# Side-chain swaps in a nanobody against an AraC family regulator

The starting design is a nanobody modelled with all three CDR loops against its target, an AraC family transcriptional regulator from Bacillales.

Target: MAIQYKLEQLNHVQLIGVLRKYESDDEMQKDIPSFWQKVNNDGVVDDLIELSNQTLSGMLGVILQKEDNHFDYFIGVPCDNSNNNDSHFNTLELSAHKYVVIDAKGKVPEAIKSIMPKIYQELLPQAKFKTIRAPMFEHYLPGNTQSNDYITEIWIPIEVQTKD

Starting nanobody: QVQLQESGGGLVQPGGSLRLSCAASGFTLRDYNTYWVRQAPEKGLEWVSTISLIAGSPYYADSVKGRFTVSRDNAKNTLYLQMNSLKPEDAAQYYCAKDGDNEDPRGYGYRGQGTQVTVSS

This is the structural model for those sequences.
């Protein structure tokens, strides 16, 4: 079954949210569920939603590859530049990029775990675009993450390749 | 010009090991997703593994998980495939590839000439 995707442009955007730092991809992947649970339980989601400028609705989980294979994970929303008055929150700048956007349909996290290997096995090797070294993110749309019809969007930064 | 050159294939007994190399020139490996694929006689290309440039962890086909390990040496601009516990069904021409040229109907348009792995008792 071919993976469906769309191409999107996202202009420069500031995000406001919370960040955790990790020494490896494996450490980050193991901790992400706990990090989301804390953010949900502490009422942080409600606070962030009120700050959102709705450039993208819902919440973003952003993966940042750092030097020496360290990783940061950032949970946040798009915001206006004047919103960073709370020392509890961090800001993150996303430069303008094109993205390939893939729908992960189904319950979180199973839908995401199922589609990710297929993206790197089936979609990317055949695409006219290449991925670039810039933050990728999960876009959690409003709705019930435990529904079989729920959509998480996976946003992977790209550049469109031209034949030389 | 973009080139990929695989080496390290050979004849090995079942249960044996081989390490394949893929030397890249004309582009920087770390800026691309890179792949190992293989083709057995009279079969299509089979995906083996991916190293993603964005995420640190490689992906593997179920048939090779736990037996094969992919790695990249950025200083040498070289991709490696360590193959352990080889089985007869692993016998194939092995290719490395970078993000594809979608004009190749099989995908994996930028790939080398391959290196042969033969597993026989």
């Amino acid at each position: 079954m071919a993976i469906q995707y769309k191409l999107e442009q996202l202009n420069h955007v500031q995000l406001i949210g919370v960040l955790r730092k990790y020494e490896s991809d494996d450490e980050m992947q193991k901790d992400i569920p706990s990090f989301w649970q804390k953010v949900n339980n502490d009422g942080v989601v409600d606070d962030l939603i009120e700050l959102s400028n709705q450039t993208l609705s819902g919440m973003l989980g952003v993966i940042l590859q750092k030097e020496d294979n360290h990783f940061d994970y950032f949970i946040g929303v798009p915001c206006d530049n004047s919103n960073n008055n709370d020392s509890h929150f961090n800001t993150l700048e996303l430069s303008a990029h094109k993205y390939v956007v893939i729908d992960a349909k189904g319950k979180v996290p199973e839908a995401i775990k199922s589609i990710m290997p297929k993206i790197y096995q089936e979609l990317l090797p055949q695409a006219k675009f290449k991925t670039i070294r810039a933050p990728m993110f999960e876009h959690y749309l409003p709705g019930n993450t435990q529904s079989n019809d729920y959509i998480t969007e996976i946003w992977i930064p790209i550049e469109v390749q031209t034949k030389d | 010009q973009v080139q990929l050159q695989e080496s390290g294939g050979g004849l090995v007994q079942p249960g044996g090991s081989l390490r394949l190399s893929c030397a890249a020139s004309g582009f920087t490996l770390r800026d691309y997703n890179t792949y190992w694929v293989r083709q057995a006689p009279e079969k299509g290309l089979e995906w083996v593994s991916t190293i993603s440039l964005i995420a640190g962890s490689p992906y593997y086909a179920d048939s090779v998980k736990g037996r094969f390990t992919v790695s990249r040496d950025n200083a040498k601009n070289t991709l490696y495939l360590q193959m352990n516990s080889l089985k007869p069904e692993d016998a194939a021409q092995y290719y490395c590839a970078k993000d594809g040229d979608n004009e190749d109907p099989r995908g994996y348009g930028y790939r080398g000439q391959g290196t042969q792995v033969t597993v026989s008792s």

CDR1 lies along target residues Lys130 to Arg133. CDR2 meets the target helix bearing Tyr120 and reaches target Asp25, Met136 and Pro157, while CDR3 sits against target Pro125. Numbering is sequential along each chain, and residues belong to the binder unless assigned to the target.

Every structure and effect here is computed and has no experimental confirmation. Each mutant is built on the best design so far, called the baseline.

## 1. S52Y and Y59T

Ser52 hydrogen-bonds to target Tyr120, and Tyr59 rests against target Met116, Pro117 and Tyr120. Relative to the baseline, the swaps are predicted to strongly disfavor complex formation.

No reliable pose emerges. Tyrosine at 52 may crowd the helix, while threonine at 59 probably covers too little of it.

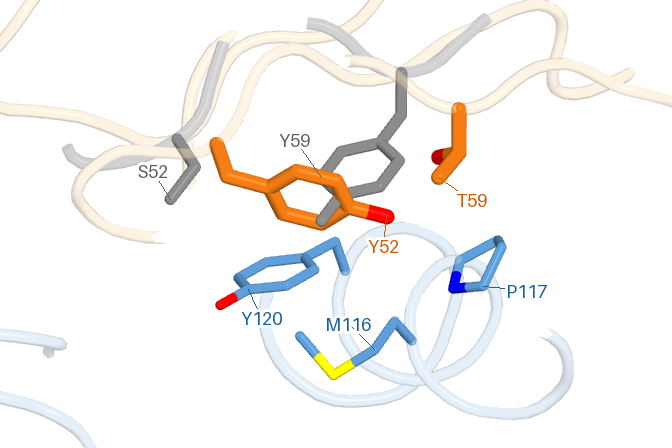
S52Y and Y59T near target Met116, Pro117 and Tyr120, with old side chains gray, new ones orange and target residues blue. These views use one predicted model apiece and draw its polar contacts as dashes; a bond that most other predictions lack is treated as absent in the text.

## 2. N33D, E103F and Y108K

Asn33 touches target Tyr120 and hydrogen-bonds to target Thr131. Glu103 pairs with target Lys163, and Tyr108 contacts target Gln121 and Pro125. Per the model, binding moves sharply downward.

The mutant cannot be placed with confidence. New charges at packed positions and a lost salt bridge are both plausible causes.

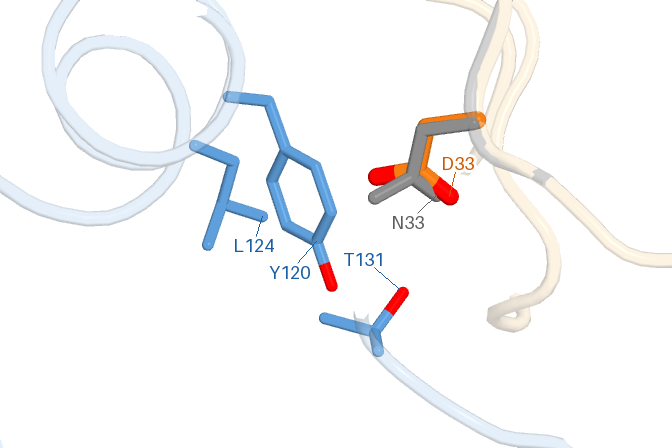
N33D, overlaid on the baseline pose, with target Tyr120, Leu124 and Thr131.

## 3. S52A and R106K

Ser52 offers its hydroxyl to target Tyr120, while Arg106 only grazes target Gln126. Once these swaps are introduced, the predicted interaction strengthens, and this mutant becomes the baseline.

Ala52 still packs against target Tyr120, and Lys106 has no steady partner. Backbone hydrogen bonds from Asp31 and Leu53 disappear, so the contacts do not readily explain the gain, but the serine hydroxyl appears dispensable.

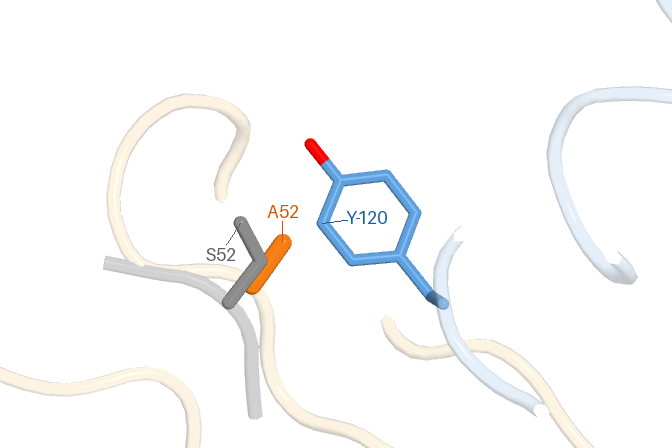
S52A beside target Tyr120.

## 4. A52E and S57N

Ala52 sits against target Tyr120, and Ser57 hydrogen-bonds to target Asp25 through both backbone and side chain. In the model, the pair heavily disfavors complex formation.

No dependable pose remains. Glutamate may be too large and charged beside the ring, and asparagine may fit the aspartate less well than serine does.

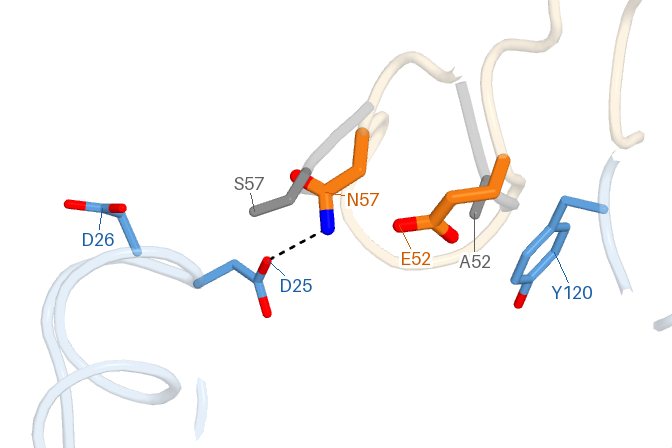
S57N and A52E with target Asp25, Asp26 and Tyr120.

## 5. R30S, A55G and D101E

Arg30 lies against target Arg133, close to its like charge. Ala55 brushes target Asp25 and Phe71, and Asp101 brushes target Lys130 and Gln161. Computed binding moves downward.

Ser30 keeps a backbone hydrogen bond to target Arg133, and Gly55 gains one to target Gln65. However, Asp31 loses its salt bridge to target Arg133. That loss, or a loop loosened by glycine, may outweigh the new bond.

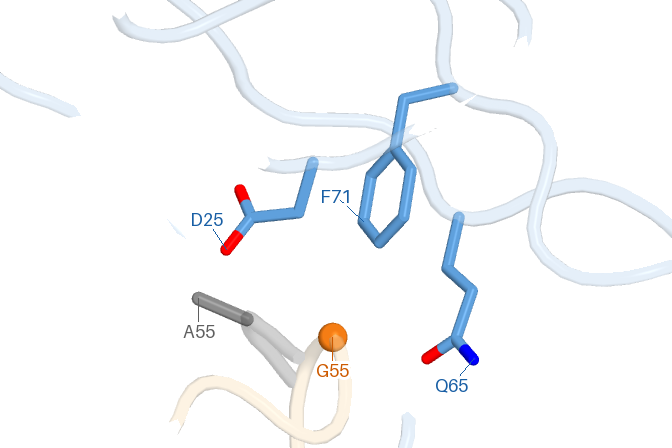
A55G with target Asp25, Gln65 and Phe71.

## 6. L53E, D101Y and N102T

Leu53 packs along target Thr131, Ile132 and Arg133, whereas Asp101 and Asn102 only skim target Gln161. With these swaps, the modelled interaction weakens greatly.

The binder's placement becomes uncertain. Trading a well-packed hydrophobic side chain for a carboxylate is the likeliest cost, though the CDR3 swaps may contribute.

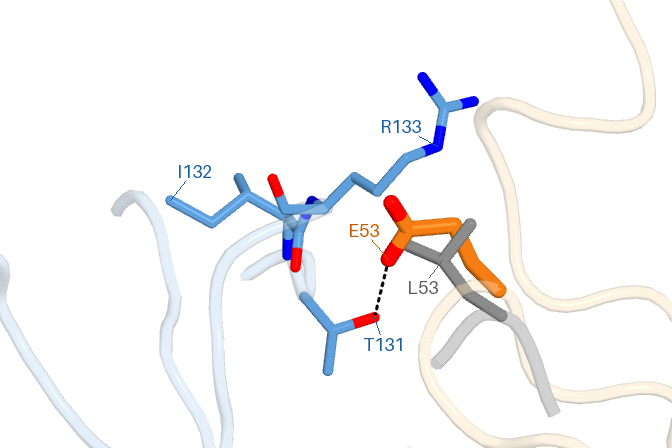
L53E with target Thr131, Ile132 and Arg133.

## 7. P58K and P105E

Pro58 makes no lasting target contact, and Pro105 just reaches target Lys128. The swaps are predicted to leave complex formation essentially unaffected, and they are not kept.

Neither new side chain engages the target steadily, which probably explains the tolerance. Asp101 gains a salt bridge to target Lys130 without evident benefit.

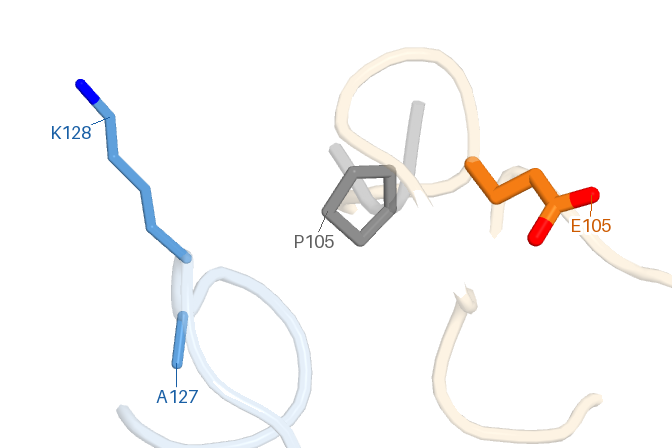
P105E with target Ala127 and Lys128.

## 8. R30K, Y35F and S57I

Arg30 adjoins target Arg133, Tyr35 leans on target Pro125, and Ser57 bonds to target Asp25. Per the model, binding falls steeply.

There is no trustworthy pose to inspect. Isoleucine has no hydroxyl to offer the aspartate, a plausible cost that cannot be separated from the other swaps.

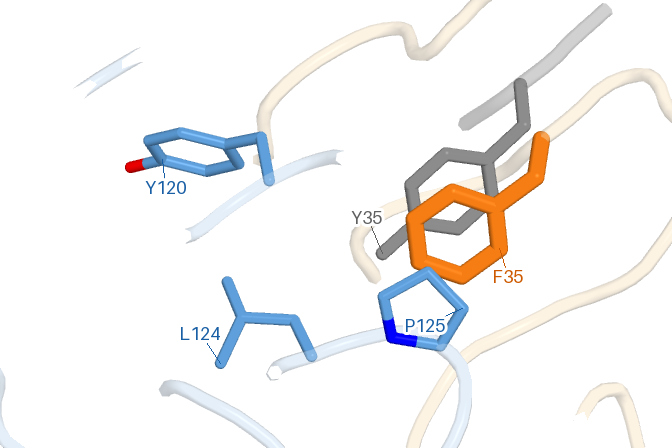
Y35F with target Tyr120, Leu124 and Pro125.

## 9. D31K, Y35I and D101N

Asp31 forms a salt bridge with target Arg133, Tyr35 meets target Pro125, and Asp101 lightly touches target Lys130 and Gln161. Once the swaps are made, the predicted interaction weakens severely.

The complex has no well-defined arrangement. Lysine at 31 may turn attraction to the arginine into repulsion, although that swap is not tested alone.

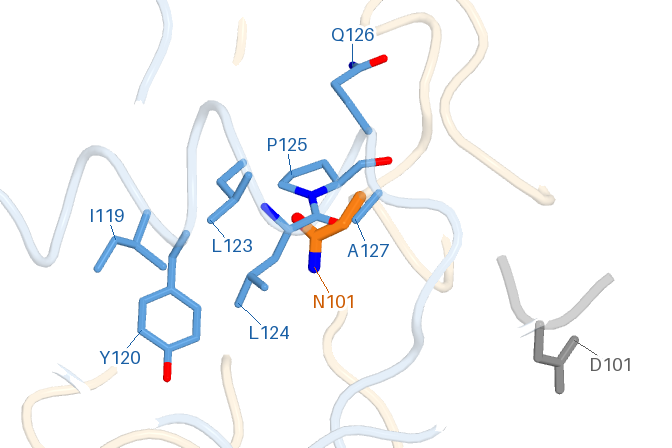
D101N, overlaid on the baseline pose, with target Tyr120, Leu124, Pro125 and their neighbors.

## 10. R30E, S57T and Y108F

Arg30 holds its positive charge near target Arg133, Ser57 bonds to target Asp25, and Tyr108 covers target Pro125. Relative to the baseline, the swaps are predicted to favor complex formation, and all are carried forward.

Glu30 keeps the backbone hydrogen bond to the arginine, Thr57 still bonds to the aspartate, and Phe108 still covers the proline. Asn102 and Gly107 gain hydrogen bonds to the backbone of target Thr162 and Pro125, respectively. The gain may come from easing charge repulsion while preserving the useful hydroxyl and ring.

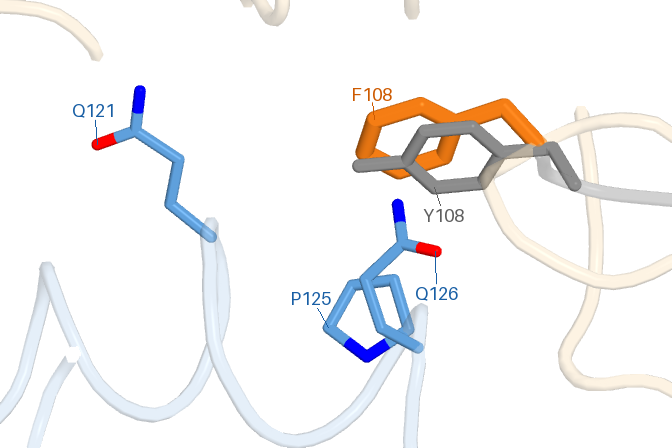
Y108F with target Gln121, Pro125 and Gln126.

## 11. E30S and L53A

The backbone of Glu30 bonds to target Arg133, and Leu53 spans target Thr131 to Arg133. Modelled binding drops far below the baseline.

No convincing pose is found. Alanine is probably too short to replace leucine's packing, and serine gives up a negative charge near the arginine.

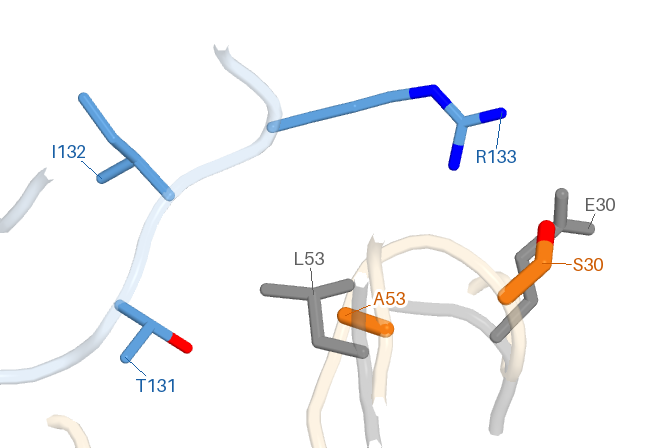
L53A and E30S with target Thr131, Ile132 and Arg133.

## 12. I54L, N102R and K106L

Ile54 nestles against target Met136 and Pro157. Asn102 contacts target Gln161 and Thr162, and Lys106 now hydrogen-bonds to target Gln161. With these swaps, the computed interaction becomes much weaker.

The binder has no settled position. Leucine branches differently from isoleucine and may fit the hydrophobic patch poorly, while the other swaps may disrupt CDR3's polar contacts.

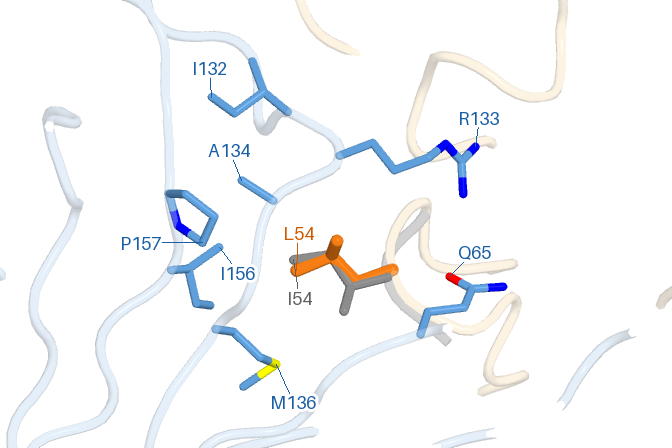
I54L with target Met136, Pro157 and surrounding residues.

## 13. Y32D, Y35F and Y59A

Tyr32 rests on target Lys130, Tyr35 on target Pro125, and Tyr59 on target Met116, Pro117 and Tyr120. The combination is predicted to strongly disfavor complex formation.

The pose is too uncertain to interpret. Removing the rings at 32 and 59 likely sacrifices packing on two parts of the target at once.

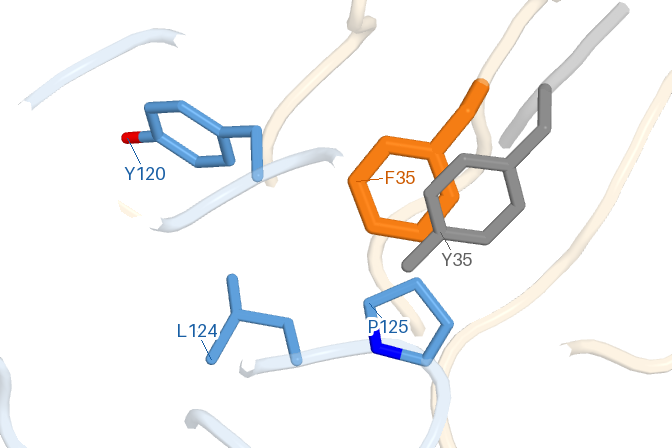
Y35F beside target Tyr120, Leu124 and Pro125.

## 14. E30R and A55G

Glu30 bonds through its backbone to target Arg133, and Ala55 now packs against target Phe71. Per the model, binding moves sharply downward.

Arg30 keeps the backbone bond but brings like charges together again. Gly55 trades the packing for a backbone hydrogen bond to target Gln65, and Asn102 loses its bond to target Thr162. Repulsion and the missing methyl group probably both matter.

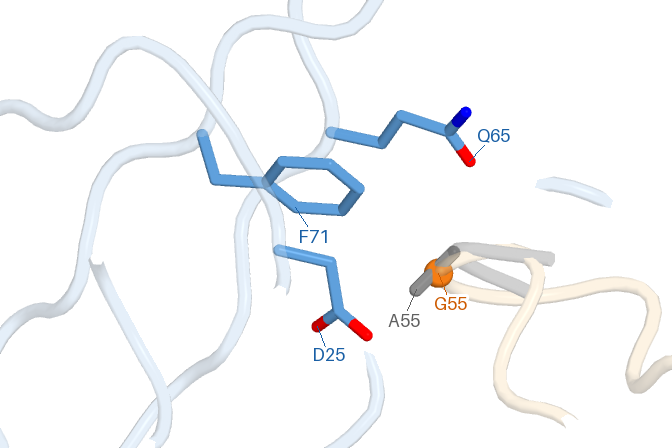
A55G beside target Asp25, Gln65 and Phe71.

## 15. T28S and Y35N

Thr28 has no consistent target contact, while Tyr35 presses on target Pro125. Once the swaps are introduced, the predicted interaction strengthens, making this mutant the baseline.

Ser28 remains unengaged, and Asn35 only grazes target Tyr120. Asp31 regains its backbone bond to target Lys130 and Trp47 reaches target Pro117, while Thr50 and Asn102 lose hydrogen bonds. A smaller polar residue at 35 may let the binder settle differently, but the contacts give no clear explanation.

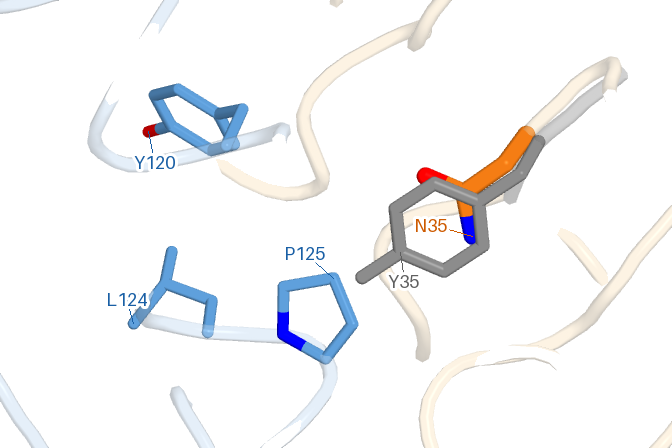
Y35N with target Tyr120, Leu124 and Pro125.

## 16. Y32F, A52I and D101T

Tyr32 lies on target Lys130, which Asp101 also brushes, and Ala52 abuts target Tyr120. In the model, the swaps greatly disfavor complex formation.

No reliable pose results. Isoleucine, like tyrosine and glutamate before it, may be too bulky for position 52.

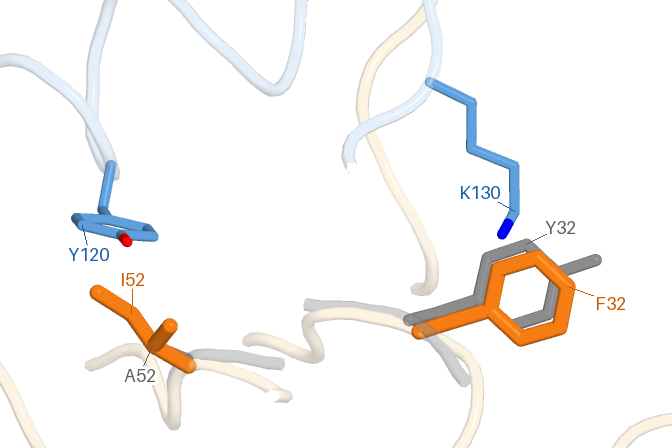
A52I and Y32F, overlaid on the baseline pose, with target Tyr120 and Lys130.

## What the target wants from a binder

Mutant 15 is the best design, with predicted binding far better than at the start. It carries T28S, R30E, Y35N, S52A, S57T, R106K and Y108F.

Final nanobody: QVQLQESGGGLVQPGGSLRLSCAASGFSLEDYNTNWVRQAPEKGLEWVSTIALIAGTPYYADSVKGRFTVSRDNAKNTLYLQMNSLKPEDAAQYYCAKDGDNEDPKGFGYRGQGTQVTVSS

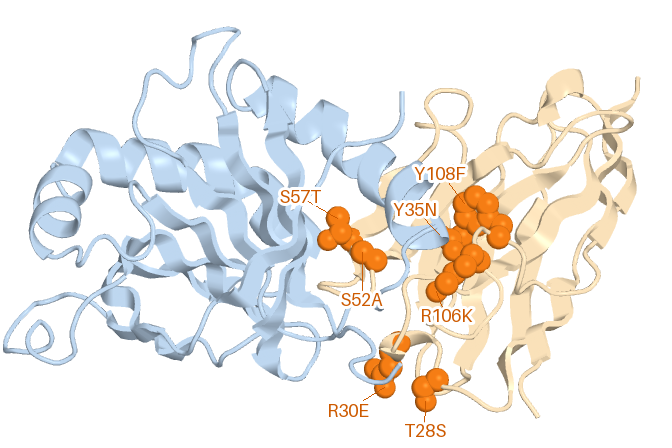
The final complex, with the target pale blue, the binder pale orange and side chains that differ from the start as orange spheres.

Because the swaps come in groups, preferences at single positions remain inferences. The predictions favor a close fit around target Tyr120, built from Asn33, Thr50, a small residue at 52 and the ring of Tyr59, with Trp47 on the same helix. They also favor hydrophobic packing: Leu53 along target Thr131 to Arg133, Ile54 on target Met136 and Pro157, Ala55 on target Phe71, and a ring at 108 over target Pro125. Position 35 needs no ring.

Near target Lys130 and Arg133, the predictions favor acidic residues at 30 and 31 alongside Tyr32, and target Asp25 is best met by a small hydroxyl-bearing residue at 57. They argue against bulk at 52, charge or truncation at 53, glycine at 55, loss of the ring at 59, and positive charge facing target Arg133.